# Mutating a nanobody against an exosome protein

The target was an exosome protein from Candidatus Methanosuratincola.

Target sequence: MISKVSMSLICHATEDPRKVEQALLNLLPEGMRGSAQIKYTIARGHHGNEIRVASLEEEGTRAKDAVDYMTKLLPPGDLLRLRDEIDRFFDSRSALFIRFEKQKAYAGSLRLSESDDIIRVKISLQLRKGEDTKSRLLEILSLA

Starting nanobody (VHH), numbered sequentially rather than by an antibody scheme: EVQLVESGGGLVQAGGSLRLSCVASGIDLRDDLLAWYRQPPGNERDWVATIVGDERYYADSVKGRFTVSRDNAKNTLYLQMNSLEPEDTATYYCWDFDRKIWGQGTLVTVSS

Modelled complex:
């Protein structure tokens, strides 16, 4: 069962924050975007040298709906890659870590990323006793 | 229990080098967005360096002297500090942006 979805990206100093926020919102079903809360964490050195991390978290039913939506947005080739390489995308503590192309998300599409300018998505599971994490992830992603 | 534990601090003369380690337990660091911060005596915490994927970002005051890296097999974040200056004296902290946890800090003192 999906318990939480966390989405984050770096907002570079030269980027329009509104576009960065839209890239995050585009990972959510349209009906959920108005109530989504984007938060910034600012990493700041002396004299204004800084990076900003924009993040958005959803829990419970909203997290499940967000993951279902993202699965529908991914092209079949990316879904197959996620299935075939699932061991690269999860950690031993029942979380799936996925990287998406930031600029594609801003434009309204979703692609798994091999670049460095990404949206980082963490999908947290709550497993029942005896459940296999890998099999459960495949079911949730409709890949089993 | 989730913890980040820094080590490798100490007293070093100006021009010297140190390597700091931040070992995670209770979690896998994997592809987390990770950072080093430092807090000079009597001052606020300052950002030093961030690593995400293959991207590394540095505060201007440490560029060219410090290198951030990570070894996922050891679940460890590193900060290699070269050409140390007295103004680098601080308690150094690791931070995980995704999990919002701090380490406990390791003191670096750079003497003239």
């Amino acid at each position: 069962m999906i318990s939480k979805v966390s989405m984050s990206l770096i907002c570079h100093a030269t980027e329009d924050p509104r576009k960065v926020e839209q890239a995050l919102l585009n990972l959510l079903p349209e009906g959920m975007r108005g109530s989504a809360q984007i938060k910034y964490t600012i990493a700041r050195g002396h004299h204004g040298n800084e990076i900003r991390v924009a993040s958005l978290e959803e829990e419970g039913t909203r997290a499940k709906d967000a993951v279902d939506y993202m699965t529908k947005l991914l092209p079949p080739g990316d879904l197959l890659r996620l299935r075939d390489e699932i061991d690269r995308f999860f950690d031993s503590r029942s979380a799936l870590f996925i990287r998406f192309e930031k600029q594609k998300a801003y434009a309204g599409s979703l692609r798994l990323s091999e670049s460095d300018d990404i949206i980082r998505v963490k999908i947290s599971l709550q497993l029942r006793k005896g459940e296999d994490t890998k099999s459960r992830l495949l079911e949730i992603l409709s890949l089993a | 229990e989730v913890q980040l534990v820094e080590s490798g601090g100490g007293l070093v003369q100006a021009g010297g080098s140190l390597r700091l380690s931040c070992v995670a337990s209770g979690i896998d660091l994997r592809d987390d967005l990770l950072a080093w911060y430092r807090q000079p005596p009597g001052n606020e915490r300052d950002w030093v360096a961030t690593i995400v994927g293959d991207e590394r970002y540095y505060a201007d005051s440490v560029k060219g002297r410090f290198t951030v890296s990570r070894d996922n097999a050891k679940n460890t974040l590193y900060l290699q500090m070269n050409s140390l200056e007295p103004e680098d004296t601080a308690t150094y902290y690791c931070w995980d942006f995704d999990r919002k946890i701090w380490g406990q800090g390791t003191l670096v003192t750079v003497s003239s």

All structures and binding outcomes here were predicted by computation, not measured in an experiment.

Round 1. L33Y and Y57L together produced looser predicted binding than the starting design, which remained the parent. Binder Leu33 in CDR1 had rested against target Ile10 and Val53, and binder Tyr57 in CDR2 against target Ile10 and His12. The variant could not be placed reliably on the target. Enlarging one side chain and shrinking the other may have spoiled the fit around Ile10, but their effects were not separated.

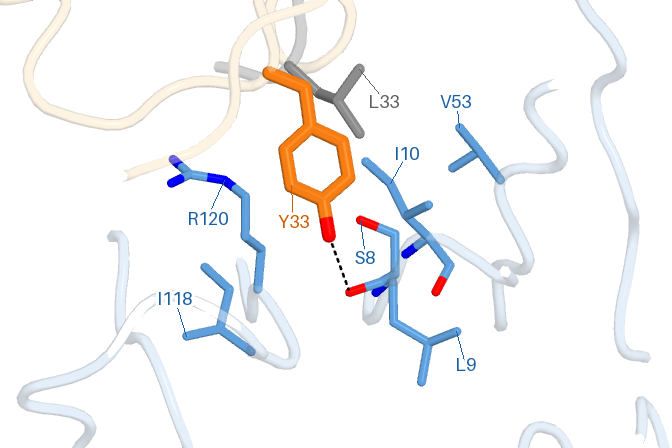
L33Y near target Ile10, Val53 and Arg120, with the old side chain gray, the new one orange and target residues blue. In every panel, a dashed line is a polar contact in that particular model; the discussion ignores those that don't recur across predictions.

Round 2. The D98W variant was predicted to bind about as strongly as the parent and was not kept. Binder Asp98 in CDR3 had formed a salt bridge with target Arg120, whereas tryptophan lay against that arginine. The binder shifted, its Phe97 leaving target Thr41 for Ala43. Packing of the broad ring may have roughly compensated for the lost charge pair.

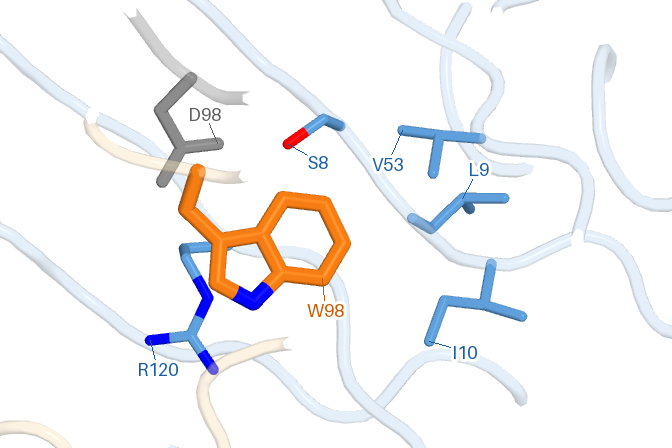
D98W with target Ser8, Ile10, Val53 and Arg120.

Round 3. With D31L in place, the binder was predicted to hold the target more tightly, and this variant became the parent. Binder Asp31 in CDR1 had made a backbone hydrogen bond to target Arg120. Leucine only grazed target Arg99 and Arg120, while binder Leu33 gained contact with Arg120. The leucine's own contacts did not explain the gain, which may have come from how the loop settled.

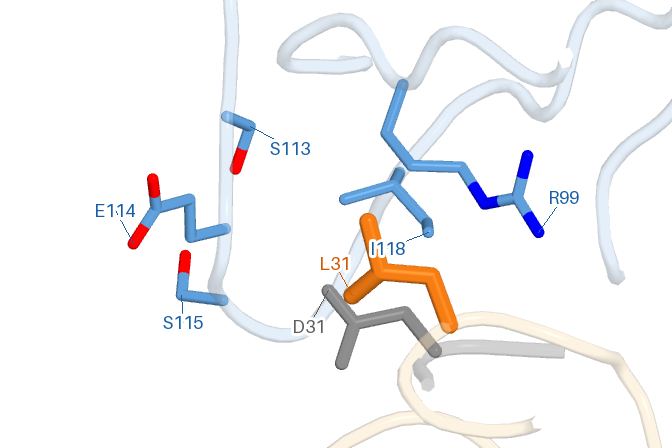
D31L near target Arg99, Glu114 and Ile118, with the old binder laid onto the new pose.

Round 4. When edited by R99K, the binder was expected to bind far less strongly, so the parent stayed. Binder Arg99 in CDR3 had formed a salt bridge with target Asp91 and leaned on target Phe97. The lysine variant had no dependable modelled position. Since lysine kept the charge, arginine's flat end group, suited to both packing and hydrogen bonding, probably mattered more than charge alone.

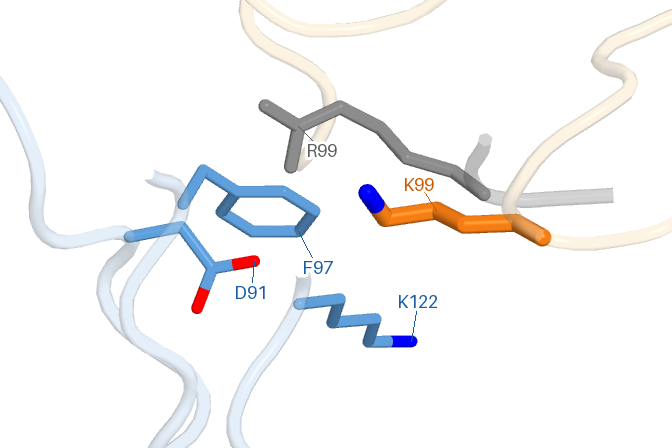
R99K with target Asp91, Phe97 and Lys122.

Round 5. D54G produced much looser predicted binding than the parent and was dropped. Binder Asp54 in CDR2 had sat close to target Asp116, so removing its negative charge might have seemed helpful. Yet no convincing complex emerged. Glycine allows many more backbone conformations, and it may have left the loop too flexible.

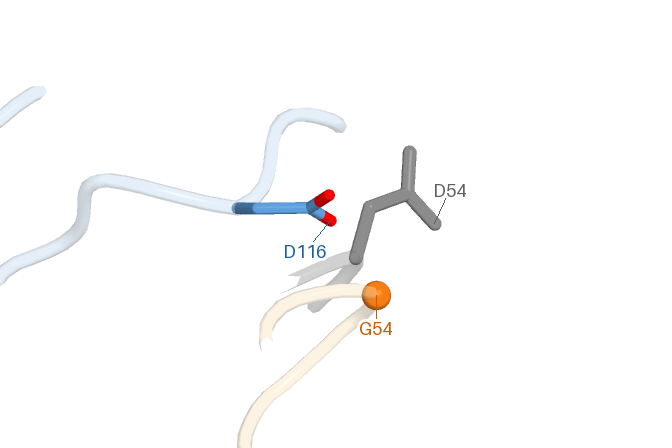
D54G beside target Asp116.

Round 6. The R30N variant was predicted to bind less strongly and was set aside. Binder Arg30 in CDR1 had lain near another positive side chain, target Arg88. Neutral asparagine would have removed that repulsion, but the variant's placement was uncertain, and the contacts offered no explanation for the loss.

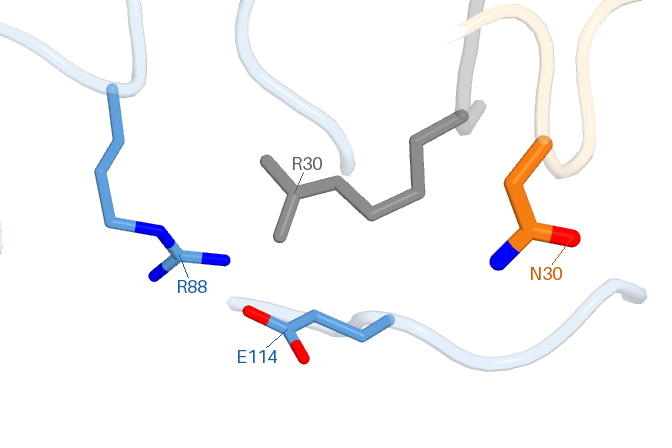
R30N with target Arg88 and Glu114.

Round 7. Once D32H was introduced, the modelled binder held the target more tightly, and the mutation was carried forward. Binder Asp32 in CDR1 had only brushed target Phe97, Arg99 and Arg120. Histidine hydrogen-bonded to target Asp91 and packed against target Phe97, suggesting that a polar ring suited this part acidic, part aromatic patch. Elsewhere, binder Arg30 was no longer close to target Arg88, and binder Leu33 lost contact with target Arg120.

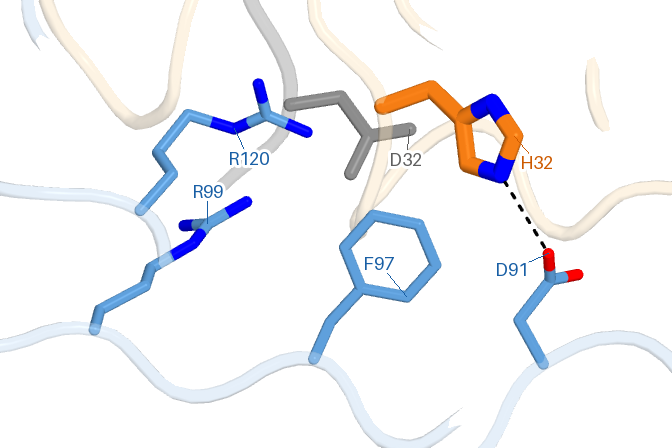
D32H with target Asp91, Phe97, Arg99 and Arg120.

Round 8. When the new parent was edited by D54G, it was expected to bind far less strongly, and Asp54 was retained. That binder aspartate had still been near target Asp116, and the glycine variant again lacked a reliable placement. The change in CDR1 had apparently done nothing to make CDR2 tolerate glycine here.

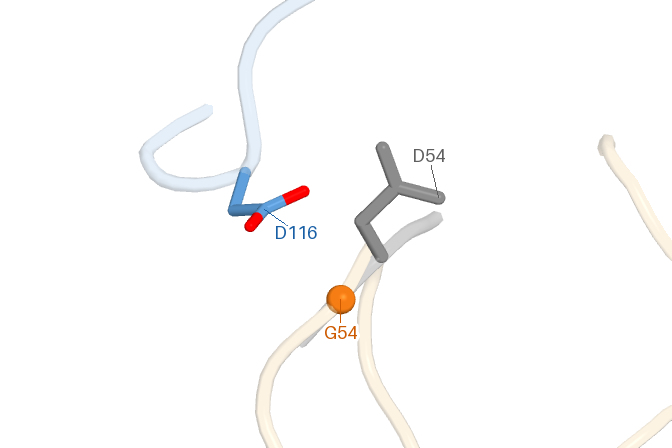
D54G next to target Asp116.

Round 9. E55R, compared with the parent, gave looser computed binding and was not kept. Binder Glu55 in CDR2 had been near the negative charges of target Asp116 and Asp117, but it also packed against the former and hydrogen-bonded to the backbone of the latter. Arginine kept only the packing, and binder Tyr58 lost a backbone hydrogen bond to target Asn49. In this parent, a complementary charge seemingly did not repay the lost bonds.

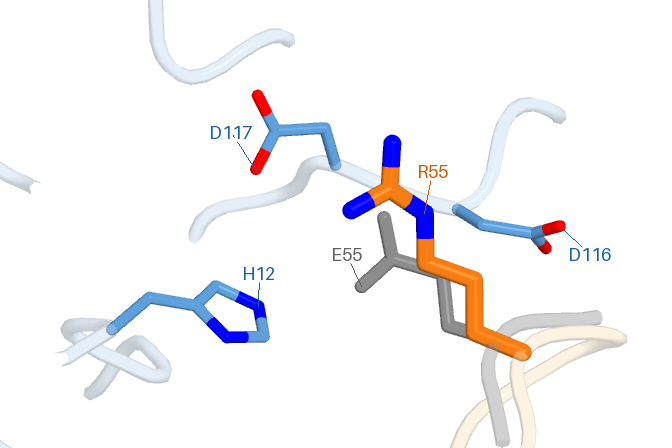
E55R with target His12, Asp116 and Asp117.

Round 10. The variant with D28R and R99Y was predicted to bind more strongly and became the parent. Binder Asp28 in CDR1 had scarcely reached target Phe90 and Asp91. Arginine hydrogen-bonded to the backbones of target Asp87 and Phe90, made a backbone-to-backbone bond with Asp91, and lay against Asp91 and Ser92. In CDR3, binder Tyr99 replaced the salt bridge to target Asp91 with a hydrogen bond and packed against target Lys122, whose charge had opposed the old arginine. Binder Leu33 also gained contact with target Ile10. Either mutation, or both, could have supplied the benefit.

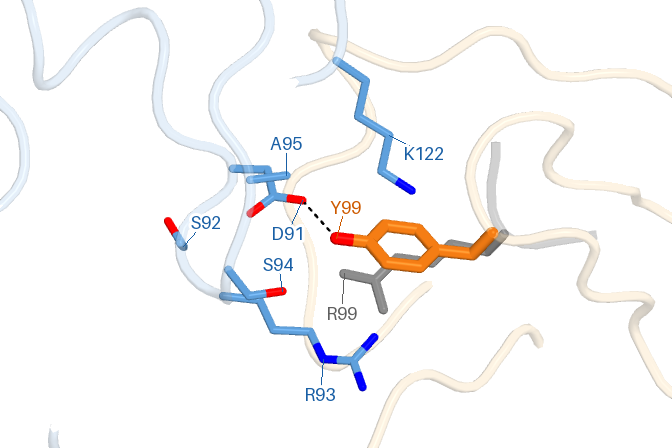
R99Y with target Asp91, Arg93 and Lys122.

Round 11. With R28K in place, the binder was predicted to hold the target more loosely, so Arg28 stayed. Lysine preserved the hydrogen bonds to the backbones of target Asp87 and Phe90, but lost the backbone bond with Asp91 and the packing against Asp91 and Ser92. Contacts elsewhere were both gained and lost. Arginine's broader tip may have fitted this junction of helix and loop better.

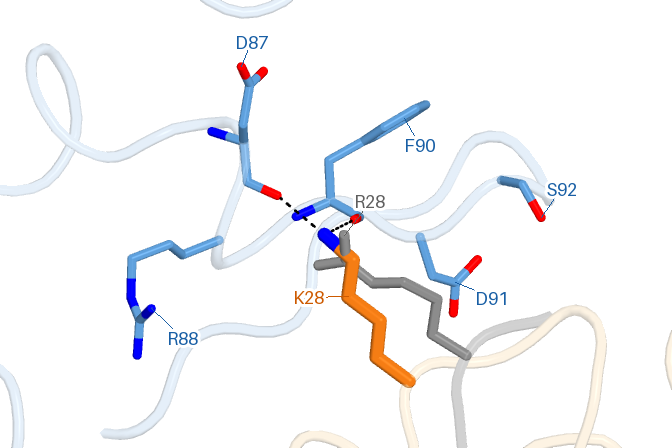
R28K with target Asp87, Phe90, Asp91 and Ser92.

Round 12. Edited by D54G and E55T, the binder was expected to bind far less strongly, and neither mutation was kept. Both removed negative charge near target Asp116, and both new residues hydrogen-bonded to it, glycine through its backbone. However, the bond from binder Glu55 to the backbone of target Asp117 disappeared, as did the packing of binder Arg28 against target Ser92 and binder Leu33 against target Ile10. The attractive local contacts were thus a poor guide to the whole interface.

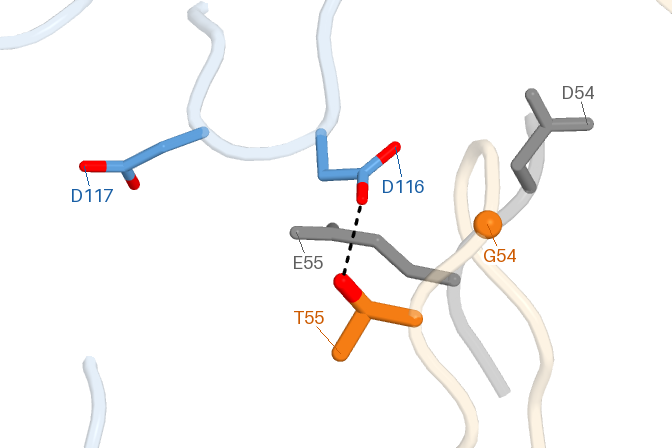
E55T and D54G with target Asp116 and Asp117.

Round 13. D54G alone produced much looser predicted binding than the parent and was discarded. Binder Gly54 made a backbone hydrogen bond to target Asp116, where aspartate had presented a like charge. The contacts with target Ser92, Ile10 and Asp117 lost in round 12 were lost again, even with binder Glu55 present. Glycine was therefore sufficient for a large predicted loss, perhaps by unsettling CDR2 and altering how the binder sat.

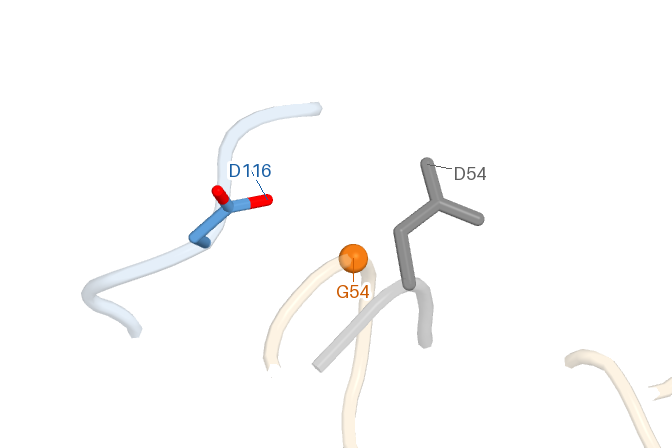
D54G and target Asp116.

Round 14. The variant with Y57Q and Y99N was computed to bind less strongly, leaving the parent unchanged. Binder Tyr57 had covered target Ile10, His12 and Ile51, while glutamine reached only Ile51. Binder Asn99 lost the tyrosine's hydrogen bond to target Asp91 and hardly met Lys122. Hydrogen bonds appeared from binder His32 to target Asp91 and binder Glu55 to target His12, but apparently could not make up for the missing rings. The cost of each mutation remained unknown.

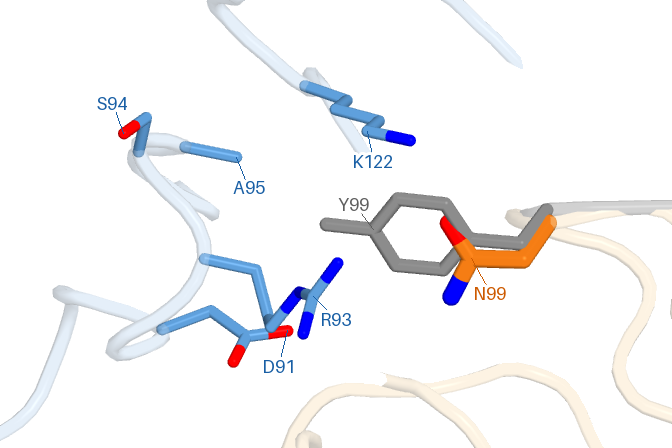
Y99N with target Asp91, Arg93 and Lys122.

Round 15. Once T50V and Y99W were introduced, the modelled binder held the target far more loosely, and both were dropped. Binder Thr50 in CDR2 had packed against target Ile51, which valine only skimmed. Binder Trp99 lay against target Arg93 and Lys122 but made no hydrogen bond to Asp91. In the framework, binder Asp46 lost contact with target His46, and binder Asp60 lost its backbone bond to target Asn49. Either mutation might have caused this wider disturbance.

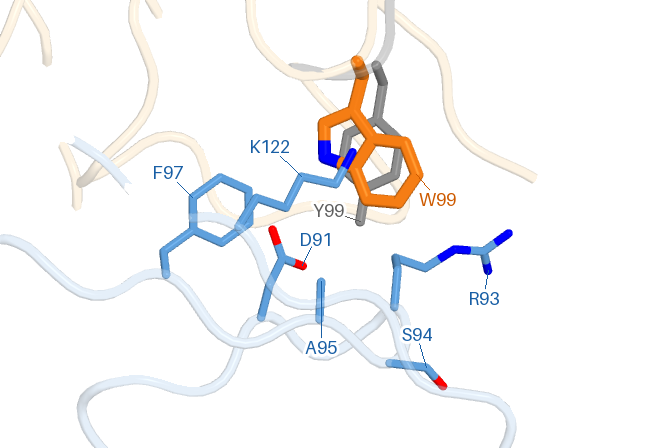
Y99W with target Asp91, Arg93, Phe97 and Lys122.

Round 16. When edited by R30E, G53A and E55R, the binder was expected to bind more strongly, and all three were carried forward. Binder Arg30 had hydrogen-bonded to the backbone of target Arg88, whereas glutamate had no lasting contact. In CDR2, binder Gly53 had grazed target Arg99, and alanine also brushed Asp116 and Ile118. Binder Arg55 gave up the bond to the backbone of target Asp117 but packed against both Asp116 and Asp117, while binder Asp54 gained a backbone hydrogen bond to Asp116. Arginine plausibly suited this acidic patch, but E55R alone had fared worse in round 9, so any benefit seemed to depend on the other changes in the binder.

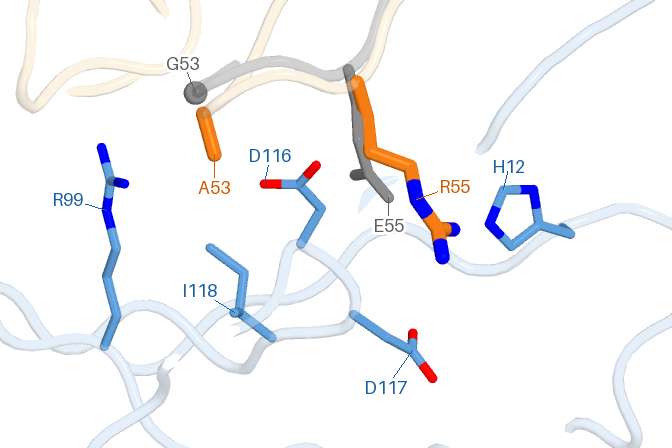
E55R and G53A with target Arg99, Asp116, Asp117 and Ile118.

Round 17. T50I, F97W and D98Q together gave much looser predicted binding than the parent and were not kept. Binder Thr50 had touched target Ile51, and binder Phe97 had sat on target Ser8, Thr41 and Val53. Binder Asp98 had packed against target Phe97, with a salt bridge to Arg120 and a backbone bond to Lys122. No trustworthy arrangement was found for the variant. Crowding or the lost charge pair could have contributed, although replacing Asp98 had been tolerated in round 2.

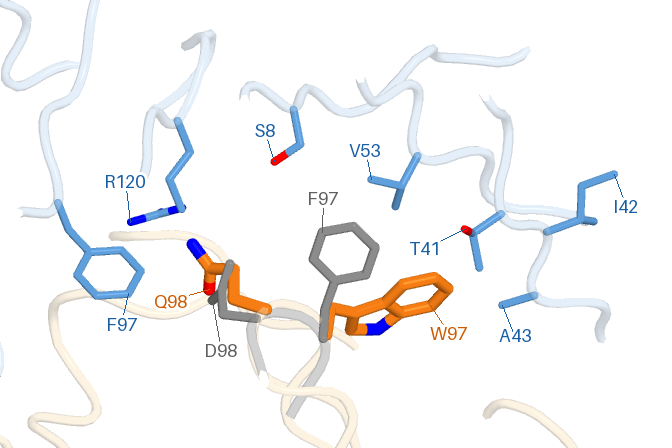
F97W and D98Q with target Ser8, Thr41, Val53, Phe97 and Arg120.

Round 18. The variant with R28K, D54E and Y57H was predicted to bind less strongly, so the parent stood. Binder Lys28 kept the bonds to the backbones of target Asp87 and Phe90, lost the one to Arg88 and gained contact with Asp91. Binder Glu54 retained the backbone bond to target Asp116, but neighbouring Arg55 no longer packed against target Asp117. Binder His57 still met target Ile10 and Ile51 but lost the tyrosine's packing and hydrogen bond with His12. R28K had been unfavorable alone, though its share here could not be determined.

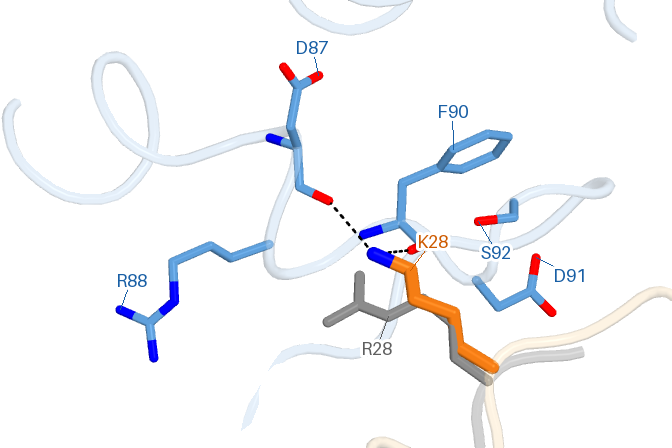
R28K with target Asp87, Arg88, Phe90 and Asp91.

The best design came from round 16 and carried D28R, R30E, D31L, D32H, G53A, E55R and R99Y. It was predicted to bind far better than the starting nanobody, with a confidently modelled interface.

Final sequence: EVQLVESGGGLVQAGGSLRLSCVASGIRLELHLLAWYRQPPGNERDWVATIVADRRYYADSVKGRFTVSRDNAKNTLYLQMNSLEPEDTATYYCWDFDYKIWGQGTLVTVSS

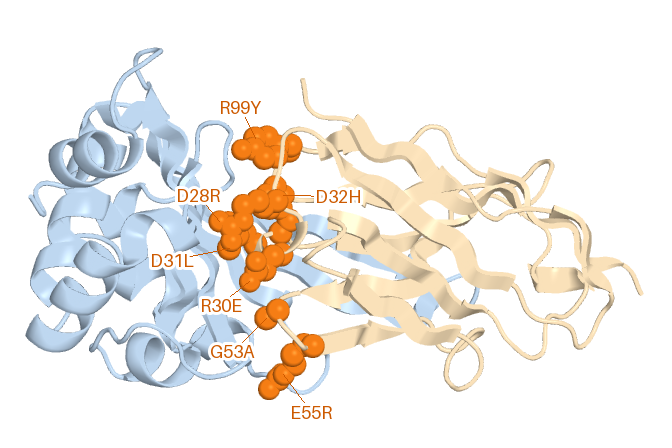
The final complex, with the target pale blue, the binder pale orange and side chains that differ from the start as orange spheres.

The predictions favored a binder that covered the target's strands with hydrophobic and aromatic side chains. Binder Leu33, Trp47, Tyr57 and Phe97, together with Thr50, covered the patch around target Ile10, Ile51 and Val53, while binder Asp98 paired with target Arg120. Around target Asp91, they favored leucine at binder position 31 and histidine at 32, each supported by a single mutation. They also favored arginine at 28 to reach the target backbone and tyrosine at 99 to combine packing with a hydrogen bond. Beside target Asp116 and Asp117, they favored keeping binder Asp54, with Arg55 supported only in combination with Glu30 and Ala53.

The predictions weighed most consistently against glycine at binder position 54. They also disfavored lysine in place of arginine at 28 or 99, and asparagine at 30. Replacing binder Thr50, Tyr57 or Tyr99 was unfavorable too, although that evidence came only from combined mutations.